# A minibinder against a DUF952 domain-containing protein

The target is a DUF952 domain-containing protein from Alphaproteobacteria.

Target sequence: MELTHPMKIYKICDARLWKDAEQAGTFHGAGIDIDDGYIHFSTAAQLPDTARLHYHNRDGQLLITVDSTLLDIKWEPSRGGDMFPHLYSALDLKHCIHVEALFLDENKVPTPIIGWPK

Starting binder: MYNYSKEYLILAFKKFLELGKEALADPDNTEAWDSLQALYVISGALEQDNPEDFIKSAESILKELEQ

Co-folded model of the target and the binder:
């Protein structure tokens, strides 16, 4: 029996960039997404490592929750060989279902006020 | 616009107050100012220039939320 991929996928994104995306209705990626040609997402289980490894000491970050069910998500190996969700198109914001602020913890890692999603 | 639980809004606005007061006390604290940008997106408040006005607004909102 095949396992299904999670409905919710997540993006950590600078708030100023997300404000621009909200005004445009679409998000075209940030930082390495532009260079790689696709938007990188994380699952809930991958988020703590994503924040720690790639967003250390980065103020002003948001956690964006995206409903993947109508997106053409490509699951591809990345760091450590684990499968990560990628989107090779711009993200229409109608697929975004939640946004929350992240704040640096004692280790300078952006962290949600209420805790990481499960 | 996204739906936020009352619990989240209370905690977010308490954090907003903490950072706004830190930014007022130390104008060189760019970390506090940068972090407030994320709360601006959540609260719908403008990226506003005057932290005293943000603090007053946040205090009013928090008071209503905690009733």
């Amino acid at each position: 029996m095949e396992l299904t991929h999670p409905m919710k996928i997540y993006k950590i994104c600078d708030a100023r960039l997300w404000k621009d995306a909200e005004q445009a209705g679409t998000f075209h990626g940030a930082g390495i997404d532009i260079d790689d040609g696709y938007i990188h997402f994380s699952t809930a289980a991958q988020l703590p490592d994503t924040a720690r490894l790639h967003y250390h000491n980065r103020d002003g970050q948001l956690l964006i929750t995206v409903d993947s069910t109508l997106l053409d998500i490509k699951w591809e190996p990345s760091r450590g060989g684990d499968m990560f969700p990628h989107l090779y198109s711009a993200l229409d914001l109608k697929h975004c279902i939640h946004v929350e602020a992240l704040f640096l913890d004692e280790n300078k890692v952006p962290t949600p006020i209420i805790g990481w999603p499960k | 616009m996204y739906n936020y639980s009352k619990e989240y809004l209370i905690l977010a606005f308490k954090k907003f107050l903490e950072l706004g007061k830190e930014a007022l006390a130390d104008p060189d604290n760019t970390e506090a100012w940068d972090s407030l940008q994320a709360l601006y997106v959540i609260s719908g408040a403008l990226e506003q220039d005057n932290p005293e006005d943000f603090i007053k607004s946040a205090e009013s909102i928090l008071k209503e939320l905690e009733q």

Every structure and outcome described here is computed, and none is measured.

## The binder's second helix

The first mutant is p.Tyr40Met/p.Ile42Val. Binder Tyr40 has no lasting target contact, while Ile42 rests against target Val99, Glu100 and Ala101. The mutant is a better predicted binder and becomes the template, the design that receives new edits until another surpasses it. Val42 gives up target Ala101 and Met40 finds no partner, so the contacts do not explain the gain.

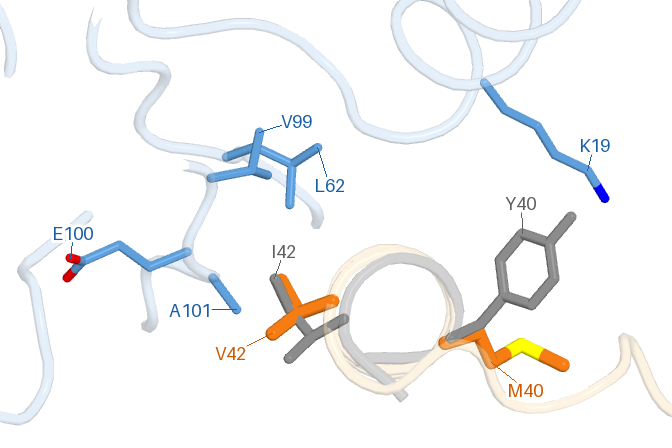
The edits p.Tyr40Met/p.Ile42Val near target Val99, Glu100 and Ala101, with old side chains gray, new ones orange and target residues blue. These views use one predicted model apiece and draw its polar contacts as dashes; some don't hold up in repeat predictions, and the text doesn't count them.

## The target strand around Val99

In p.Tyr8Phe/p.Leu19Arg, the outgoing tyrosine touches target Glu100 and Ile114 and hydrogen-bonds to the Ala101 backbone, and the leucine touches target Phe103. Predicted binding is far worse, and the binder cannot be placed reliably. Losing the hydroxyl, or bringing a charge beside a nonpolar patch, may be responsible.

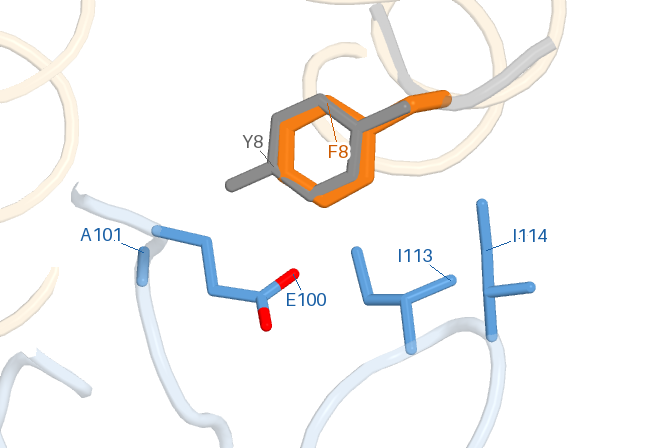
The edit p.Tyr8Phe with target Glu100, Ala101, Ile113 and Ile114.

The mutant p.Tyr4His/p.Glu47Asp replaces a tyrosine lying on target His98 and Val99, and a glutamate with no steady partner. It is predicted to bind much more weakly. Binder His4 keeps the tyrosine's hydrogen bond to the target Val99 backbone but loses the packing there, perhaps because its ring is smaller.

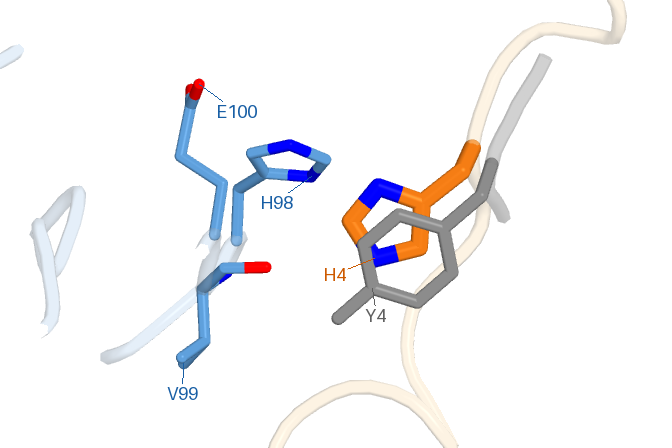
The edit p.Tyr4His with target His98, Val99 and Glu100.

Next, p.Tyr2Leu/p.Ser35Gln changes a tyrosine spanning target Ile97, His98 and Val99, and a serine that grazes target Asp59 and Gly60. This is a far poorer predicted binder, with no dependable placement. Leucine may cover the strand less well than a flat ring, although the glutamine could also contribute.

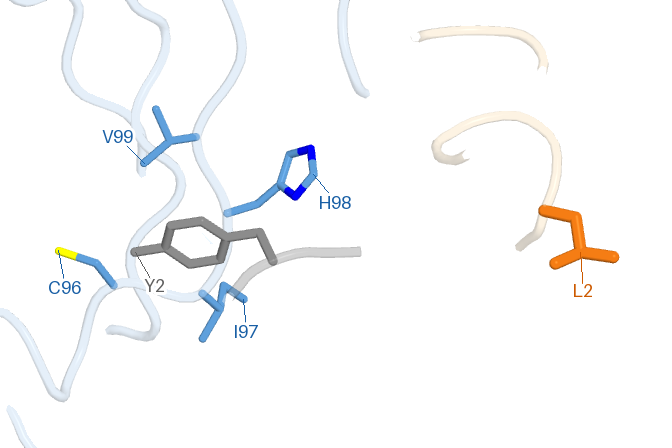
The edit p.Tyr2Leu, overlaid on the template's pose, with target Cys96 to Val99.

## The surface around target Leu62

Before p.Leu39Gln/p.Val41Ala, binder Leu39 only brushes target Ala101 and Phe103, and Val41 leans on target Leu62. The edits are predicted to stabilize the complex greatly, and the mutant becomes the template. Binder Gln39 fits against target Ala15, Gly60 and Ala101 and hydrogen-bonds to the backbones of Gln61 and Leu102, while Ala41 just reaches target Lys19. An amide both donates and accepts hydrogen bonds, which probably suits this exposed backbone, though the smaller alanine may share the credit.

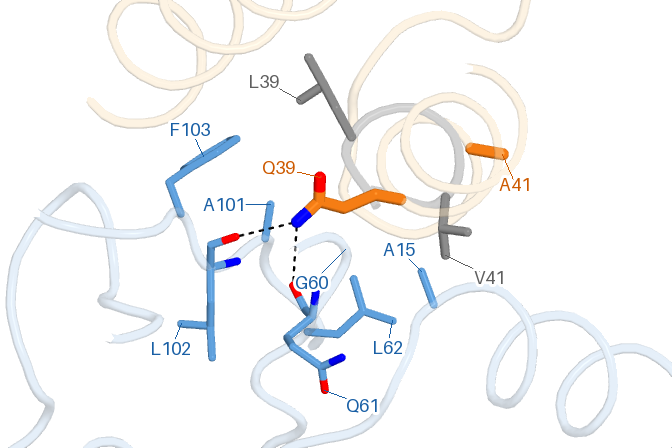
The edits p.Leu39Gln/p.Val41Ala with target Ala15, Gly60, Gln61, Leu62 and Leu102.

The mutant p.Asn3Lys/p.Phe16Trp/p.Gln39Tyr/p.Ser43Ala replaces that glutamine, an asparagine grazing target His98, a phenylalanine on target Ala101 and Phe103, and a serine on target Glu100 and Ala101. It is predicted to bind worse. Binder Tyr39 bonds to the backbones of target Gly60 and Leu102 but not Gln61, and Ala43 loses the serine's contacts. Either loss could matter, whereas Lys3 and Trp16 keep their predecessors' partners.

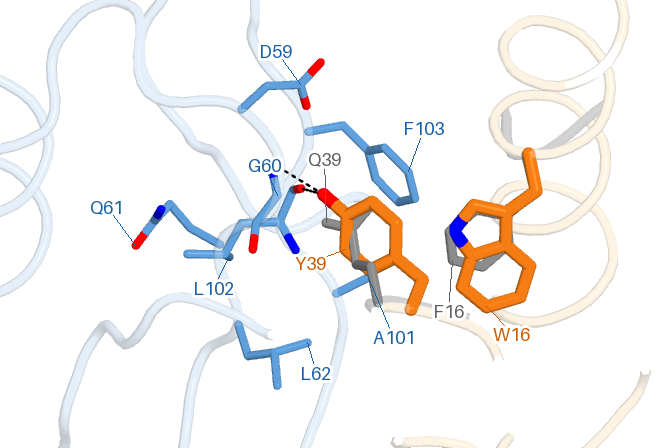
The edits p.Phe16Trp/p.Gln39Tyr with target Gly60, Gln61, Leu102 and Phe103.

With p.Met40Tyr/p.Val42Ile, two starting residues return. In the template, Met40 is unengaged and Val42 now sits against target Lys19, Glu22 and Leu62. The result is a poorer predicted binder. Tyr40 reaches target Lys19, Ile42 meets target Glu100 instead of the valine's partners, and Gln39 leaves target Ala15, suggesting that the helix seats less well.

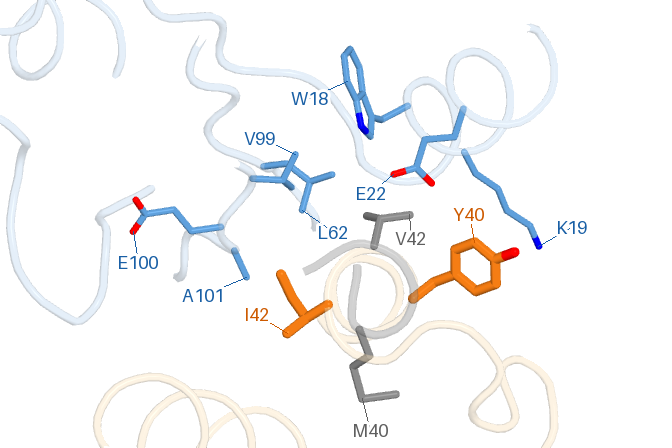
The edits p.Met40Tyr/p.Val42Ile with target Lys19, Glu22, Leu62 and Glu100.

The mutant p.Tyr2Ala/p.Glu31Met/p.Val42Leu/p.Glu47Gln alters the same valine, the tyrosine on target Ile97 to Val99, and the glutamates paired with target Arg16 and Lys19. Much weaker binding is predicted. Binder Leu42 adds target Trp18, but Ala2 loses the strand and both salt bridges disappear, losses that probably outweigh the extra packing.

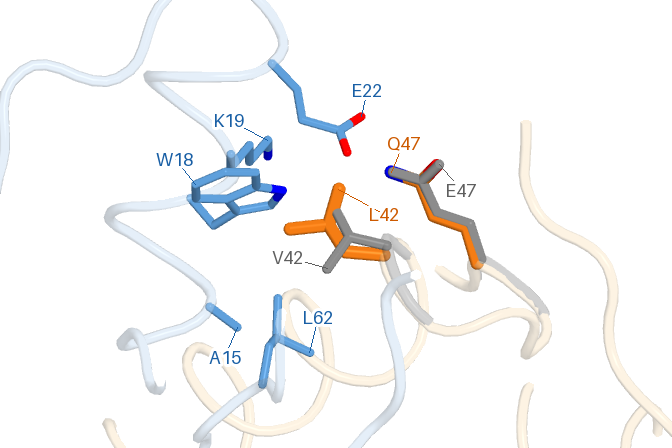
The edits p.Val42Leu/p.Glu47Gln with target Trp18, Lys19, Glu22 and Leu62.

In p.Glu31Asp/p.Met40Tyr/p.Val42Ile/p.Leu46Pro, the old glutamate pairs with target Arg16, the valine touches target Lys19, Glu22 and Leu62, and the other two lack stable contacts. This mutant is predicted to bind more tightly and becomes the template. Binder Asp31 retains the salt bridge, Ser35 gains a hydrogen bond to the same arginine, and Ile42 nestles among target Ala15, Trp18, Lys19 and Leu62. Since the edits at 40 and 42 are unfavorable as a pair, Asp31, Pro46 or both make the difference, perhaps by adjusting the helix through a shorter salt bridge or a stiffer loop.

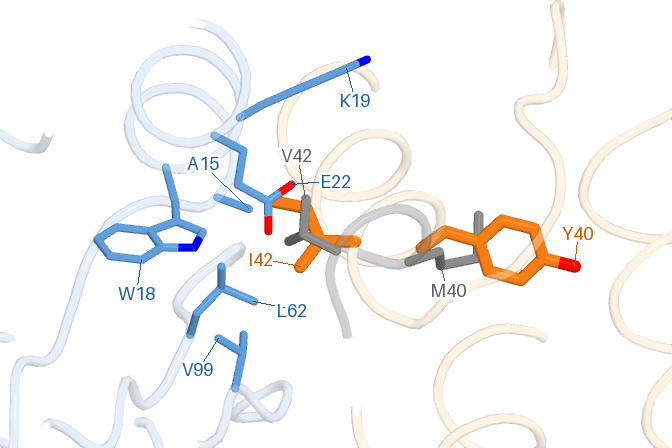
The edits p.Met40Tyr/p.Val42Ile with target Ala15, Trp18, Lys19 and Leu62.

## The binder's first helix

The mutant p.Tyr8Lys/p.Leu11Met replaces two residues touching target Ile113. The tyrosine also contacts target Glu100 and Ile114 and bonds to the Ala101 backbone. The edits are predicted to destabilize the complex severely. Met11 keeps the leucine's contact and Lys8 forms a salt bridge with target Glu100, which apparently cannot replace the ring and its hydrogen bond.

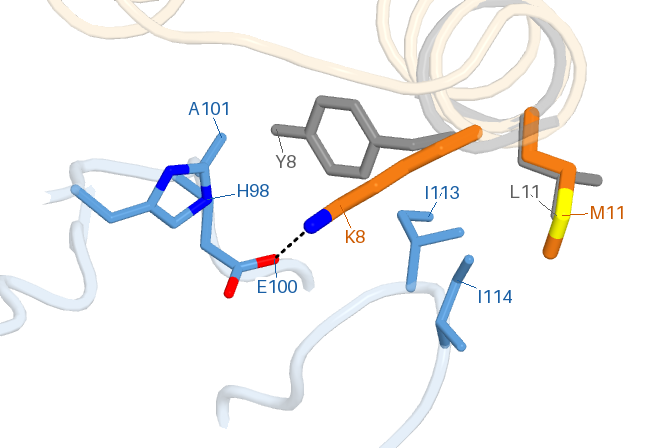
The edits p.Tyr8Lys/p.Leu11Met with target Glu100, Ala101, Ile113 and Ile114.

That tyrosine also changes in p.Asn3Ser/p.Tyr8His/p.Lys15Phe/p.Ile42Phe, along with the asparagine near target His98, the lysine on target Phe103 and the isoleucine beside target Trp18 and Leu62. The mutant is a far poorer predicted binder. Its placement is too uncertain for contacts to supply a reason.

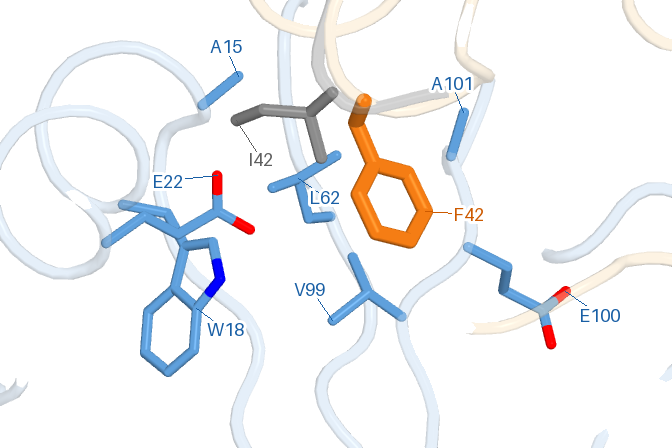
The edit p.Ile42Phe, overlaid on the template's pose, with target Ala15, Trp18 and Leu62.

## Target Gln61, Leu102 and the neighboring nonpolar patch

In p.Glu7His/p.Ala12Val/p.Lys15Trp/p.Gln39Leu, the old glutamate touches target Ile114, the alanine and lysine touch target Phe103, and the glutamine bonds to target Gln61 and Leu102. Binding is predicted to be much worse. Val12 and Trp15 reach target Ile113, but His7 loses contact and Leu39 cannot form the amide's bonds. The added nonpolar contact seems insufficient compensation.

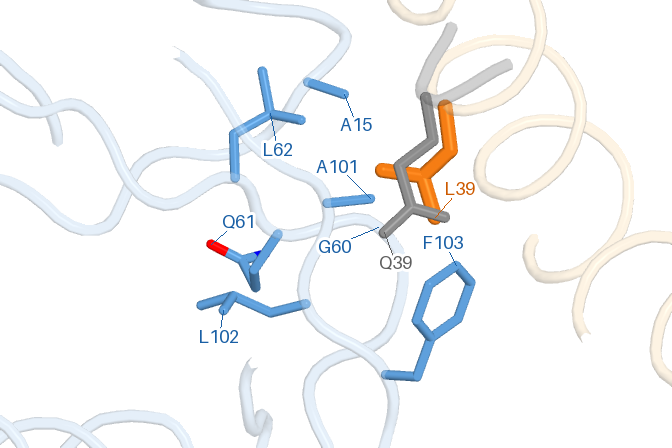
The edit p.Gln39Leu with target Ala15, Gly60, Gln61 and Leu102.

The mutant p.Leu11Trp/p.Gln39Leu replaces the same glutamine and the leucine on target Ile113. It is predicted to bind more weakly. Trp11 preserves that contact, and Leu39 fits against target Ala15, Gly60, Leu62 and Ala101. With the site still filled, the missing hydrogen bonds are the likeliest cause.

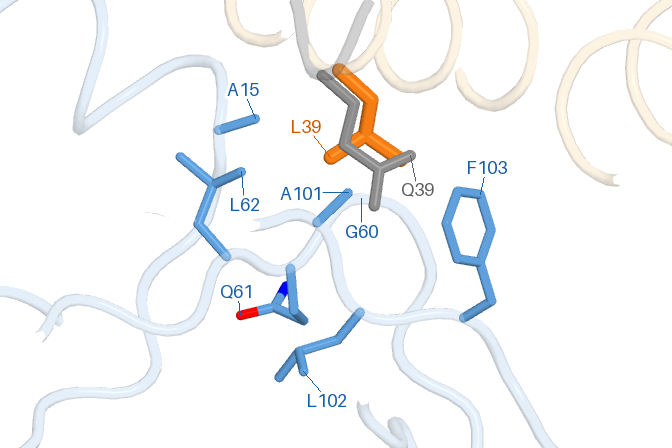
The edit p.Gln39Leu with target Ala15, Gly60, Leu62 and Ala101.

Next, p.Lys15Asn/p.Gln39Arg exchanges the lysine on target Phe103 and the backbone-bonded glutamine. A large destabilization of the complex is predicted. The binder docks differently, with Asn15 bonding to the backbones of target Val99 and Ala101, and Arg39 to target Thr111 and the Pro112 backbone. A long, charged arginine may not fit the glutamine's site.

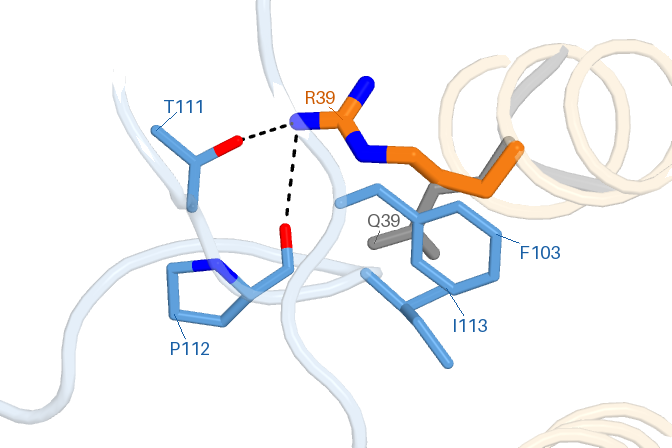
The edit p.Gln39Arg, with the old binder overlaid on the new pose, beside target Phe103, Thr111, Pro112 and Ile113.

Before p.Leu11Pro/p.Glu47Lys, the leucine touches target Ile113 and the glutamate pairs with target Lys19. Predicted binding is essentially unchanged, and the template stays. Pro11 maintains the packing, while Lys47 has no steady partner. The salt bridge therefore seems dispensable, as exposed ion pairs often are.

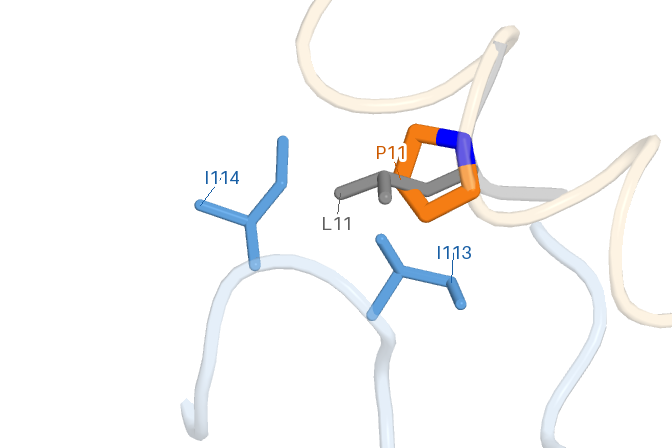
The edit p.Leu11Pro with target Ile113 and Ile114.

The mutant p.Leu11Trp/p.Ala12Tyr enlarges residues lying on target Ile113 and Phe103, respectively. It is a much poorer predicted binder. Tyr12 bonds to the target Ala101 backbone, but binder Tyr2 loses target Val99, and Tyr4 trades its backbone bond there for bonds to target His98 and Glu100. The added bulk may displace the binder's N-terminal loop.

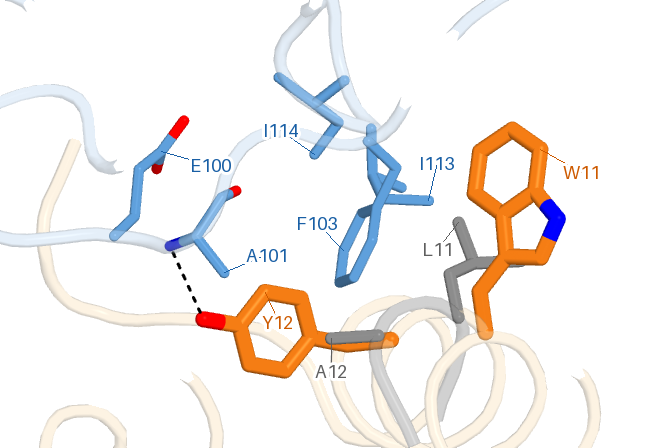
The edits p.Leu11Trp/p.Ala12Tyr with target Ala101, Phe103 and Ile113.

## The second helix beside target Arg16 and Gly60

In p.Gln39Met/p.Ala41Val, the outgoing glutamine bonds to target Gln61 and Leu102, and the alanine has no persistent contact. The mutant is predicted to bind far worse. Val41 meets target Lys19 and Leu62, Met39 disengages, and the binder shifts, bringing its Asp31 near target Asp59. Lost anchoring and charge repulsion are plausible causes.

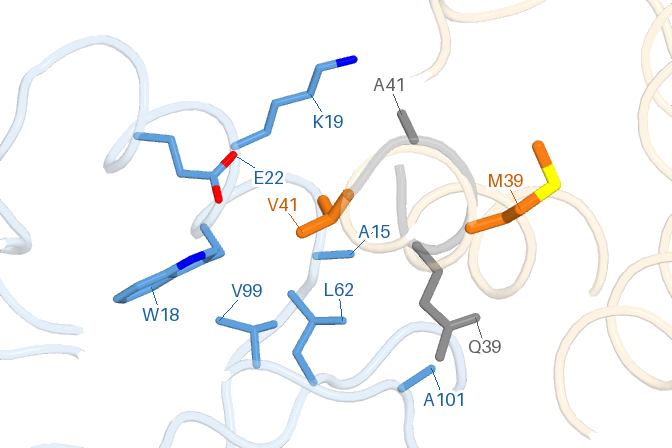
The edits p.Gln39Met/p.Ala41Val with target Ala15, Lys19 and Leu62.

The mutant p.Ser35Gly/p.Gln39Ile replaces that glutamine and the serine bonded to target Arg16. These edits are predicted to destabilize the complex greatly. The binder slides, with Ile39 on target Phe103 and Asp31 again near the like charge of target Asp59. The missing hydrogen bonds probably hold the helix in register, and glycine may also loosen it.

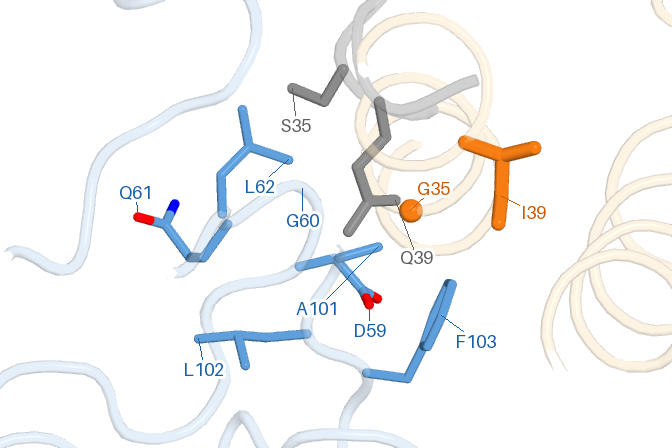
The edits p.Ser35Gly/p.Gln39Ile with target Asp59, Gly60 and Phe103.

In p.Ala12Tyr/p.Phe16Tyr/p.Asp34Trp/p.Ser35Glu, the old alanine and phenylalanine touch target Phe103, while the aspartate skims target Arg16 and the serine bonds to it. Predicted binding is far weaker. Tyr12 and Trp34 add packing and Glu35 bonds to the target Gly60 backbone, but Tyr16 disengages and Gln39 loses its bond to target Gln61. The larger side chains may crowd out established contacts.

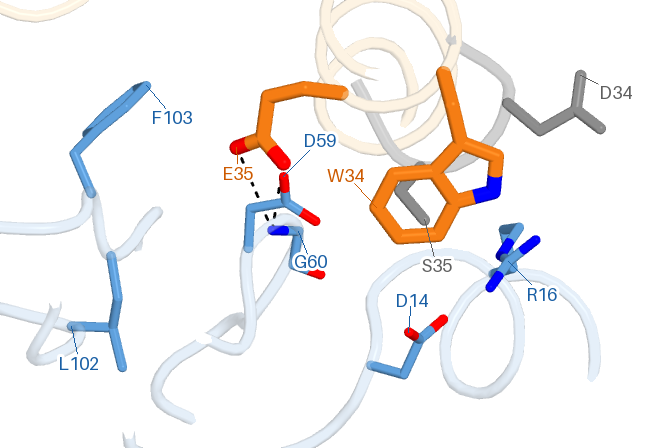
The edits p.Asp34Trp/p.Ser35Glu with target Arg16, Asp59 and Gly60.

## The whole interface

The best design is the last template, which differs from the start by p.Glu31Asp/p.Leu39Gln/p.Val41Ala/p.Leu46Pro. It is a far better predicted binder than the start, with a confidently modelled interface.

Final binder: MYNYSKEYLILAFKKFLELGKEALADPDNTDAWDSLQAQYAISGAPEQDNPEDFIKSAESILKELEQ

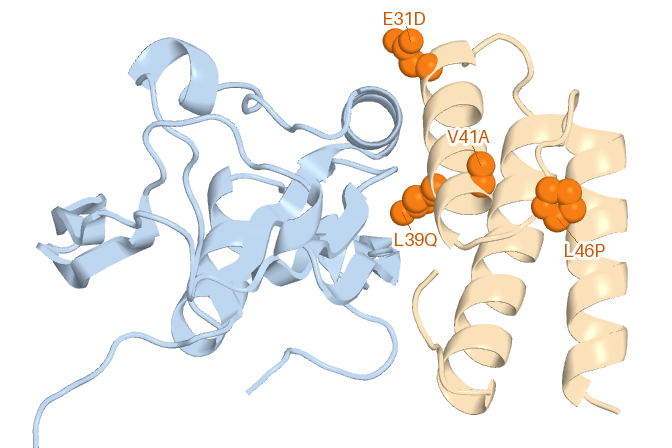
The final complex, with the target pale blue, the binder pale orange and side chains that differ from the start as orange spheres.

The predictions favor a binder that hydrogen-bonds to the target's exposed backbone: Tyr4 to target Val99, Tyr8 to target Ala101, and Gln39 to target Gln61 and Leu102. Every mutant that replaces one of these fares worse, although each carries other edits too.

Around these anchors, the favored binder has an aromatic Tyr2 along the strand, a small Ala12 packed with Lys15, Phe16 and Leu19 around target Phe103, and a small Ala41. Binder position 42 suits valine or isoleucine, depending on the rest of the design, while an acidic Asp31 and the Ser35 hydroxyl hold target Arg16. Binder positions 11 and 47 appear more tolerant. The predictions disfavor bulk at binder position 12, nonpolar or oversized residues at 39, and new contacts gained at the expense of the established backbone hydrogen bonds.